The target is a DUF559 domain-containing protein from a Flavobacteriales bacterium, with this sequence: MGNYFHGTEMVYDPGKRAFAKELRQRMTRAEVHMWKHALRAGMLKGYGFHRQYPVAGYVADFYCSELSLVIEVDGGIHGIPEQAQHDLVRTKKLEGLGLSVVRFTNERVLFELEQVREELLVLVDRIEKEAGDRSRAIWQDRR

We start from this 90-residue minibinder: MTEFEEKKEDKTDEQNEKMQPILADTLEEAHEMGVSAEDLNKTLVKMLLFMHKSDDELRAAKNEEELEELYEKNIKDMKKLQDEELKRFQ

Computed backbone of the complex, before any changes:
Amino acid sequence: MGNYFHGTEMVYDPGKRAFAKELRQRMTRAEVHMWKHALRAGMLKGYGFHRQYPVAGYVADFYCSELSLVIEVDGGIHGIPEQAQHDLVRTKKLEGLGLSVVRFTNERVLFELEQVREELLVLVDRIEKEAGDRSRAIWQDRR
Amino acid sequence: MTEFEEKKEDKTDEQNEKMQPILADTLEEAHEMGVSAEDLNKTLVKMLLFMHKSDDELRAAKNEEELEELYEKNIKDMKKLQDEELKRFQ
């Protein structure tokens, strides 16, 4: 039940004085678009997502515990090596804890949402199949 | 989705819009007070989890009257949580 975000994990970055300002503005137009048109109310195969969920020492844009899935929408800064390096470290840490992470650019969410939804459906189908395969193997091993 | 269930989801969006500034103000004020990064993180997590529970409460509302009552209560309680966190640091 959401144990990935408890304890002493650092969620707040004290080196960024603008972090509070980012929280005030964090629901970018793209994030709002994704939430309202792809995720809220179980739109993605009936799964429930949370916004701004603290998980594994980070605040995920969107998180579904049942799928162990983090969805991130970029803040629109592309080609900045520091941002790309931070994203890679974040992704590897989350994946090391068993989470699936997918990222979409603001532009894709705003202007190609149908494709984004199709990619999410494919990803969720894969997660469901992998979970079903693990459950079936466990059941057979109980014998 | 029914008209009422869509109205509930719209209300969670409105609730989120109201609560975000309260969260940001709380962290900004605590930061100005010199609160440690560890304590800022604890407050951030506590307030985010409250926001998530508040959304779940709105989704459980049975009618529009209860939805409005829960919304108003949740906003009031978020401000109360802000006050409690800031007082704790003073």

The site is rich in arginine: the target presents R24, R26, R40 and R51, alongside hydrophobic surfaces at L23 and W35 in its helices and Y53, P54 and V59 in its strands. Two binder helices lie across it. Every structure and binding outcome here comes from computation, and none has been measured.

Our first mutant changes E to M at position 6 and D to E at position 55. In the first helix, E6 grazes target R40; in the second, D55 forms a salt bridge with target R51. On this prediction, the pair would make binding stronger, and it becomes the current lead. Both contacts persist, and binder D56 gains a hydrogen bond to target H50, though binder E9 leaves R40. That new bond may help, but neither replacement can be credited alone.

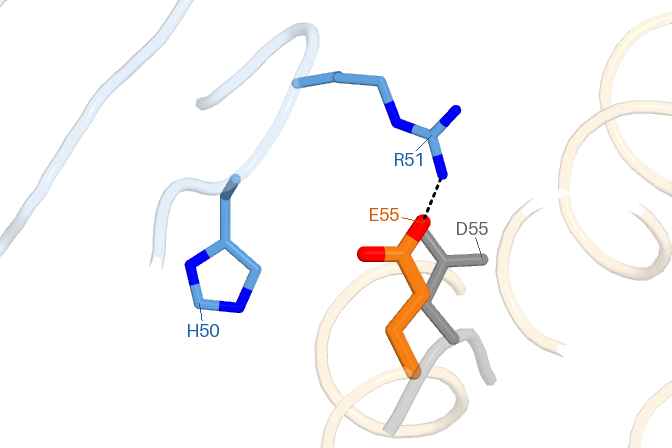
D to E at position 55 beside target H50 and R51, with the old side chain gray, the new one orange and target residues blue. These views use one predicted model apiece and draw its polar contacts as dashes; a bond that most other predictions lack is treated as absent in the text.

Next come M to K at position 6, E to D at 9 and N to E at 16, positions that touch target R40, A41 and R51 respectively. As modelled, the trio appears to compromise binding severely. K6 loses contact, D9 makes a backbone hydrogen bond to R40, and E16 stays against R51. Binder Q20 loses its bond to target Q52, and binder E55 its bridge to R51, perhaps because the added acid disturbs that arginine.

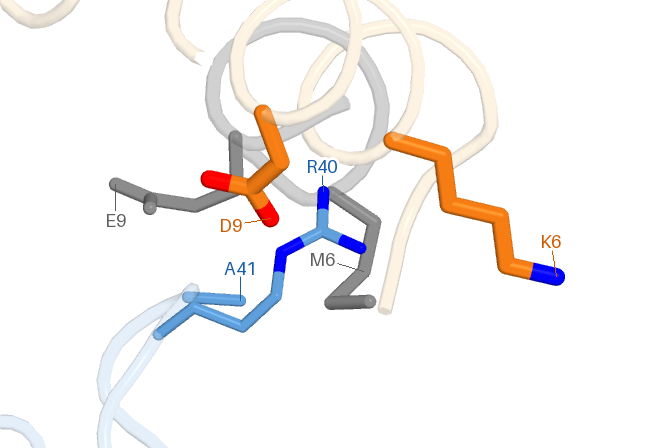
E to D at position 9 and M to K at 6, with target R40 and A41.

Now take A to L at position 24, where alanine rests against target R24. In this binder, the replacement reduces predicted binding. Leucine reaches target L23 as well, but the binder shifts, its L27 leaving that same L23 and its N41 leaving target M10. There is probably little room here.

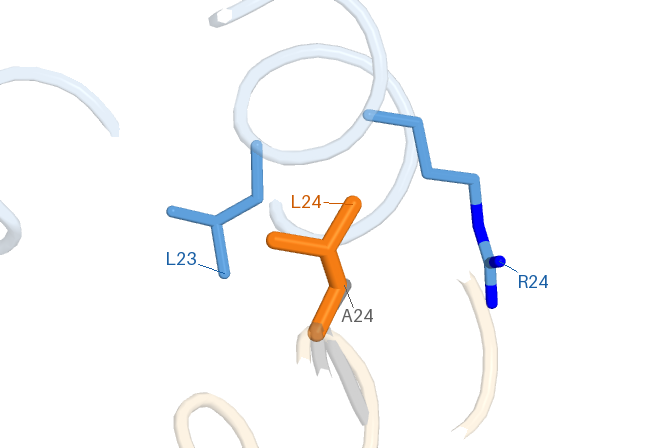
A to L at position 24 near target L23 and R24, with the old binder overlaid on the new pose.

We try E to Y at position 28 and L to Y at 48. The glutamate pairs with target R24, and the leucine sits on target P54 and V59. The computed effect on binding is strongly unfavorable. No reliable complex emerges, so a lost salt bridge and a crowded hydrophobic patch are only plausible explanations.

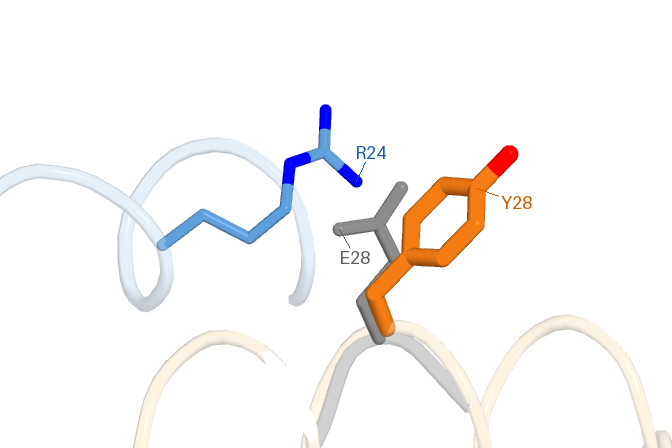
E to Y at position 28 beside target R24, with the mutant placed in the earlier pose.

Consider L to E at position 40, which has no lasting target contact, with E to Y at 55, the partner of target R51. Judged against the current lead, this confers greatly diminished predicted binding. E40 meets target A20 and bridges to R24, while Y55 lies against target W35 and H50. These gains may not repay losing the charge pair with R51, along with contacts at target L23 and M10.

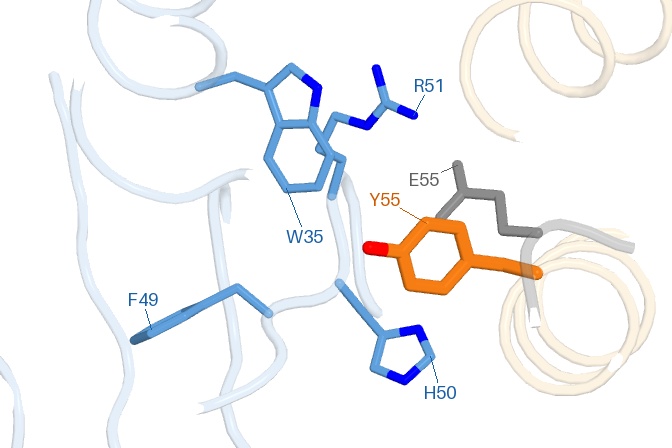
E to Y at position 55 among target W35, F49, H50 and R51.

Here we change E to D at position 17, L to Q at 48 and D to E at 56. The originals respectively brush target R26, cover P54 and V59, and hydrogen-bond to H50. With these replacements, expected affinity slips. The binder moves: D17 bridges to target R51, Q48 trades target V59 for Y53, and E56 lets go of H50. Polar glutamine may suit that patch poorly, and glutamate may be too long for the histidine bond.

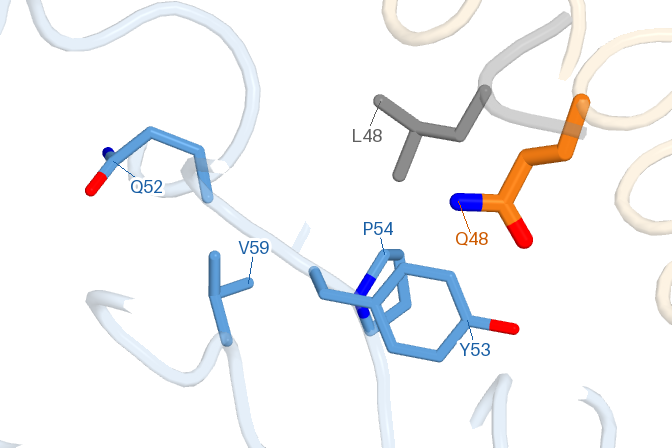
L to Q at position 48, with target Q52, Y53, P54 and V59.

Another mutant combines E to K at position 17, A to H at 24 and L to F at 48, whose original contacts are target R26, R24, and P54 with V59. On this prediction, binding would be weaker. K17 has no steady partner, H24 bonds to the backbone of target L23, and F48 adds target Q52. Yet binder N41 and D56 lose target M10 and H50, suggesting that extra bulk unsettles other parts of the interface.

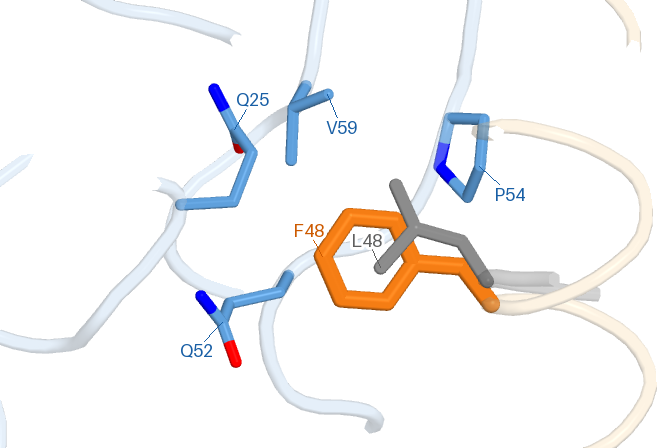
L to F at position 48, with target Q25, Q52, P54 and V59.

We turn to A to I at position 24, against target R24, and N to K at 41, against target M10 and Y12. In the calculation, the pair appears to compromise binding. Isoleucine keeps R24, but lysine leaves its loop partners and only skims target G57. That loss, the larger side chain at 24, or both could be responsible.

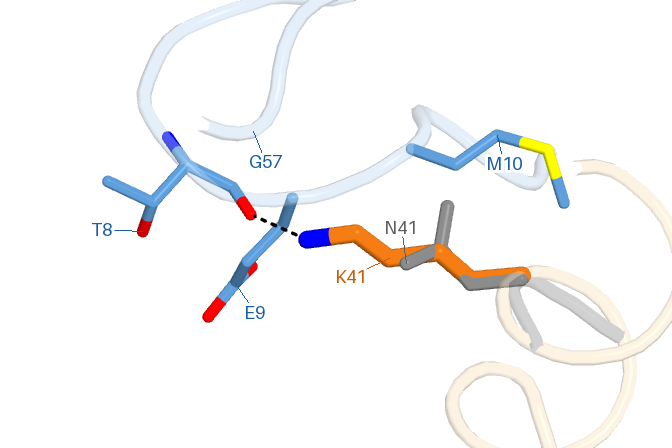
N to K at position 41 near target T8, E9, M10 and G57, with the old binder overlaid on the new pose.

Now we have M to H at position 1, D to L at 13 and A to G at 37. M1 touches target A41 and A37 touches target P14, while D13 hydrogen-bonds to target W35 and bridges both R40 and R51. In this binder, the combination sharply reduces predicted binding. Its placement is too uncertain to read contacts from. Leucine can make none of the aspartate's polar bonds, so it is the likeliest cause, though untested alone.

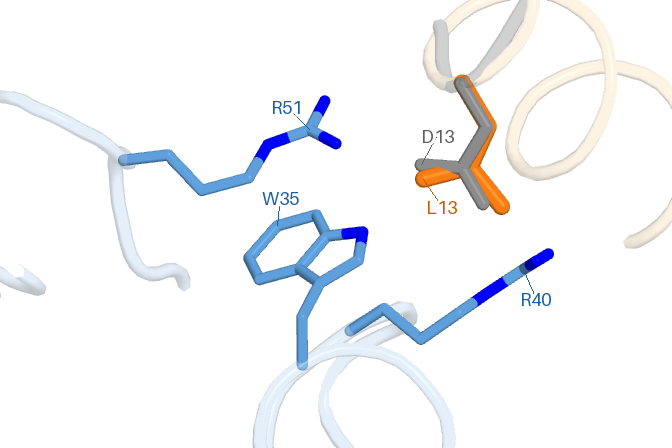
D to L at position 13 beside target W35, R40 and R51, with the mutant placed in the earlier pose.

Take H to N at position 52. Histidine lies against target H50 and Y53 and hydrogen-bonds to the backbone of R51 and Q52. The computed effect on binding is favorable, and this becomes the current lead. Asparagine keeps all those contacts, perhaps fitting more easily because it is smaller. Farther away, binder H31 gains target P14 and binder N41 loses target M10.

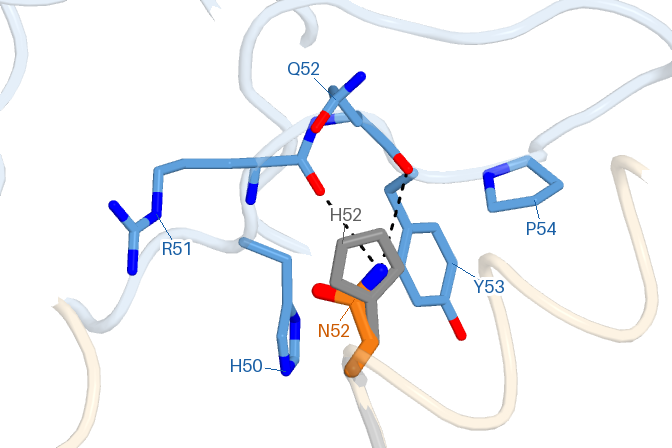
H to N at position 52, with target H50 through P54.

Next are D to E at position 25, N back to H at 52 and R to V at 59. D25 pairs with target R24, N52 holds the target backbone, and R59 sits near the like-charged target R51. Against the current lead, modelled binding is much diminished. H52 keeps the local contacts, but E25 and V59 have no stable partners, and a shift takes binder A24 off target L23 and R24. Restoring histidine probably costs something, and the broken salt bridge may add to it.

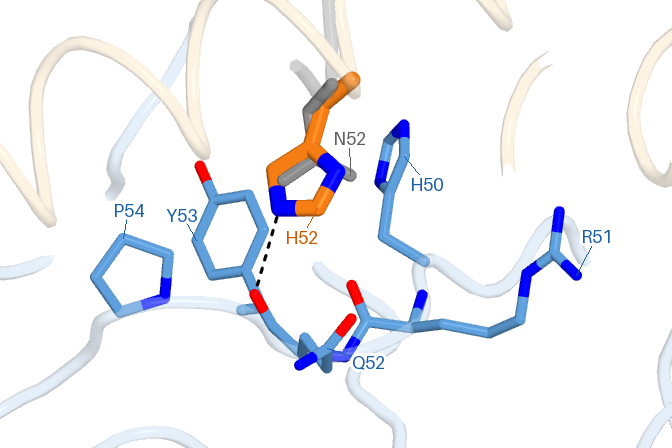
N to H at position 52, with target H50 through P54.

We try L to M at position 48 and L to S at 49, two leucines that together cover target Q52, Y53, P54 and V59. With these replacements, expected affinity falls steeply. The binder shifts; methionine retains its partners, but serine loses Y53 and scarcely reaches P54. It seems too small and polar to cover this strand.

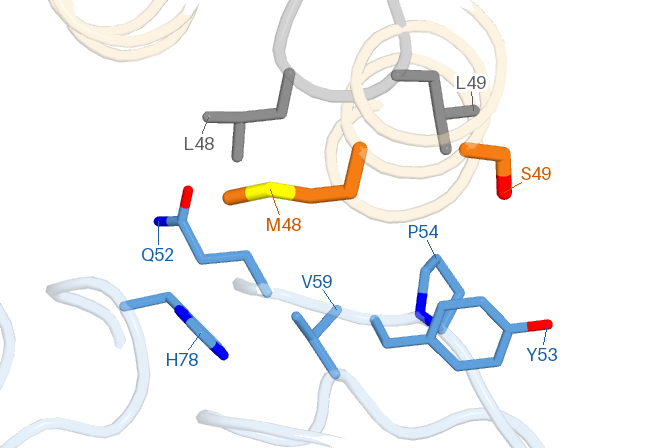
L to M at position 48 and L to S at 49, with target Q52, Y53, P54, V59 and H78.

Consider E to Q at position 17, which grazes target R26, and L to Q at 27, which nestles against target F19 and L23. On this prediction, binding would be far weaker. There is no dependable pose to inspect, but a polar amide between those hydrophobic residues is a reasonable suspect.

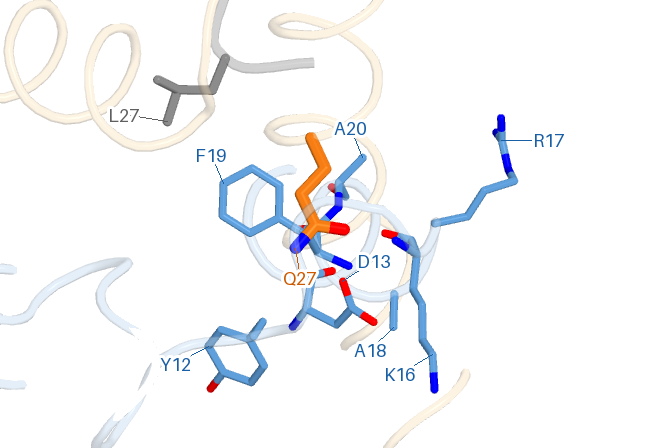
L to Q at position 27 near target residues including Y12, K16 and F19, with the mutant placed in the earlier pose.

Now come M to K at position 6 and L to Q at 44. The methionine brushes target R40 and A41, and the leucine touches target F5. As modelled, the pair appears roughly neutral, and we keep the current lead. The pose shifts and neither new residue holds a contact, suggesting the old ones contribute little.

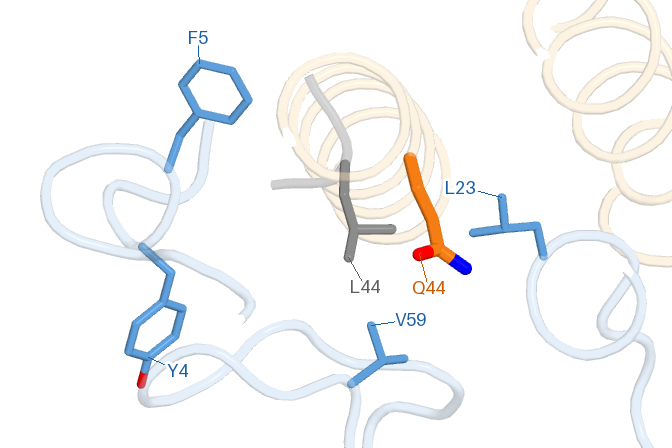
L to Q at position 44, with target Y4, F5, L23 and V59.

Take P to D at position 21, a first-helix proline without a regular target partner. In this binder, the replacement does not appreciably alter predicted binding, and it is not kept. Aspartate only skims target R24, probably too loosely for its charge to matter.

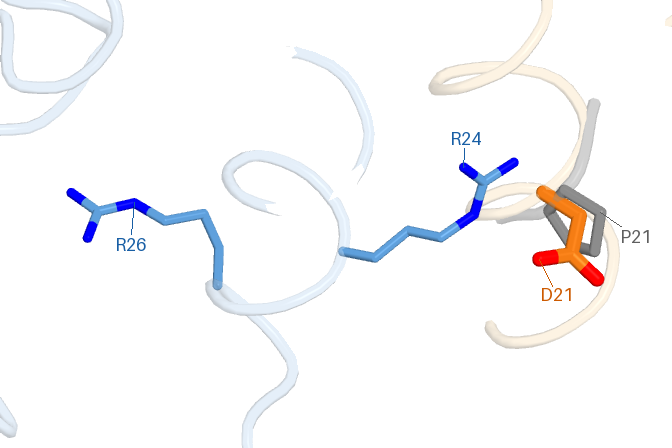
P to D at position 21, with target R24 and R26.

Next we pair N to G at position 16, against target R51, with E to L at 17, just touching target R26. The computed effect on binding is about null, so the current lead stays. Glycine grazes R26, leucine finds no partner, and binder Q20 moves its hydrogen bond from target Q52 to the backbone of L23. Gains and losses may simply balance.

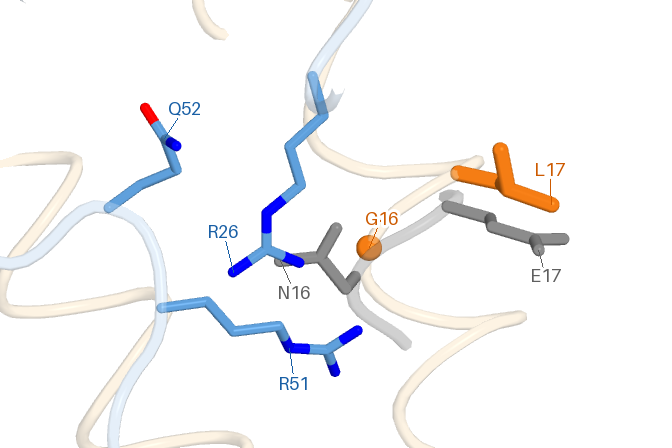
N to G at position 16 and E to L at 17, with target R26, R51 and Q52.

Here are T to A at position 12, N to W at 16 and E to D at 55. All three originals meet target R51, by a light touch, packing and a salt bridge respectively. Judged against the current lead, this mutant confers improved predicted binding and takes its place. A12 and D55 preserve their contacts, while W16 spreads across target M27, R51 and Q52, and binder Q20 switches to the backbone of target R24. The broad indole ring is an appealing explanation, though its contribution is not isolated.

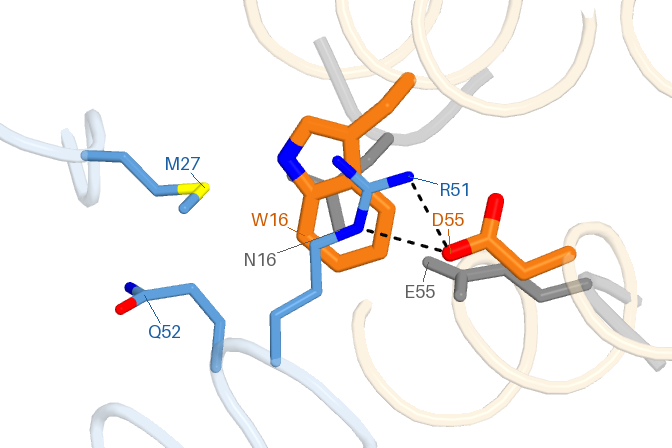
N to W at position 16 and E to D at 55, with target M27, R51 and Q52.

We then change E to Y at position 9, N to K at 52 and D to Y at 56. E9 lies on target R40 and A41, N52 holds target H50, Y53 and the R51 backbone, and D56 bonds to H50. With these replacements, expected affinity drops sharply. The binder docks differently: Y9 reaches target A41, G42 and G46, K52 grazes target F5 and Y53, and Y56 is unengaged. The larger residues probably break the compact polar fit around H50.

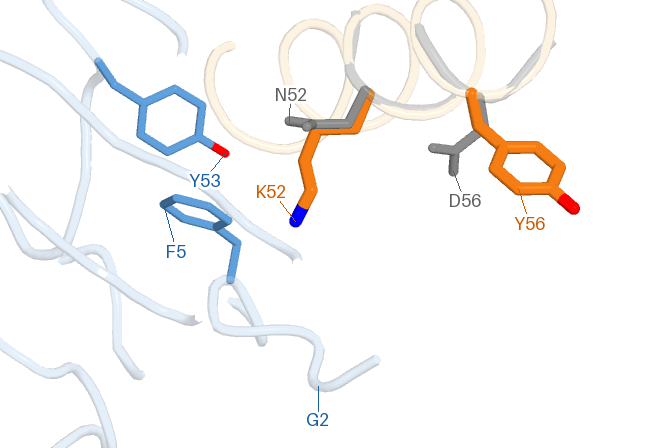
N to K at position 52 and D to Y at 56 near target G2, F5 and Y53, with the old binder overlaid on the new pose.

Consider R to E at position 59, where arginine leans on target W35 close to the positive R51. On this prediction, binding would be little different, and the current lead stands. Glutamate makes no lasting contact, so any relief from repulsion may be offset by lost packing.

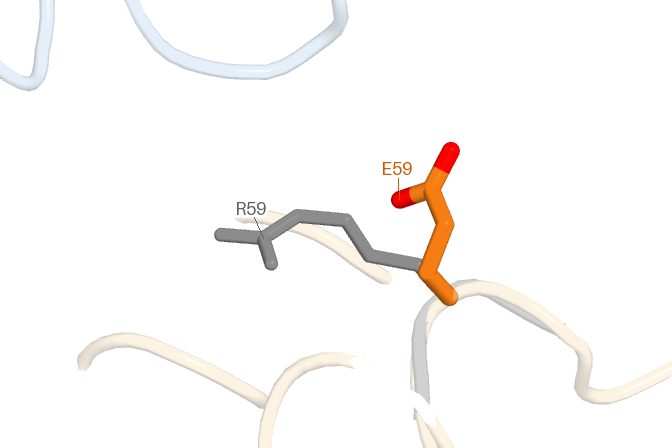
R to E at position 59, with the old binder overlaid on the new pose and no target residue near enough to draw.

The best design therefore carries M6, A12, W16 and N52, with position 55 back at its original aspartate. Its complex is confidently modelled, and it is predicted to bind far better than the start: MTEFEMKKEDKADEQWEKMQPILADTLEEAHEMGVSAEDLNKTLVKMLLFMNKSDDELRAAKNEEELEELYEKNIKDMKKLQDEELKRFQ

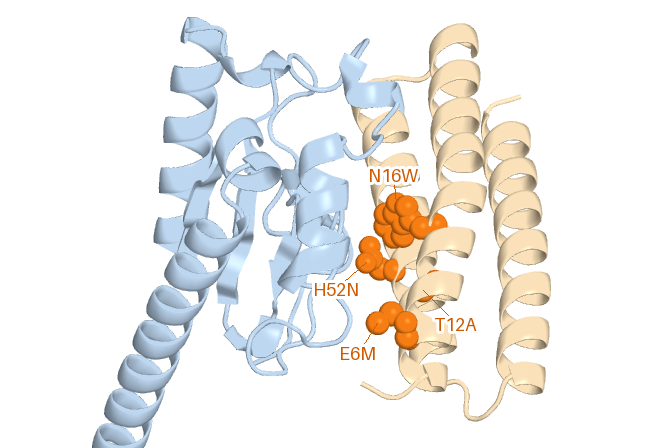
The final complex, with the target pale blue, the binder pale orange and side chains that differ from the start as orange spheres.

So what does this target want? The predictions favor binder acids facing its arginines: positions 10 and 13 for R40, 13 and 55 for R51, and 25 and 28 for R24. Either acid serves at 55. They favor leucines at 27, against target L23, and at 48 and 49, over target Y53, P54 and V59. Around target H50 they prefer compact polar residues, asparagine at 52 and aspartate at 56, and at 16 they welcome tryptophan, at least in combination.

They argue against enlarging alanine 24, making those leucines polar, removing the acids at 13, 28 or 55, and crowding 52 and 56. Only the preferences at 24 and 52 rest on single replacements; the others are inferred from contacts and combined mutants. Added contacts alone are no guarantee, because the favored designs also keep the central salt bridges and hydrophobic packing in place.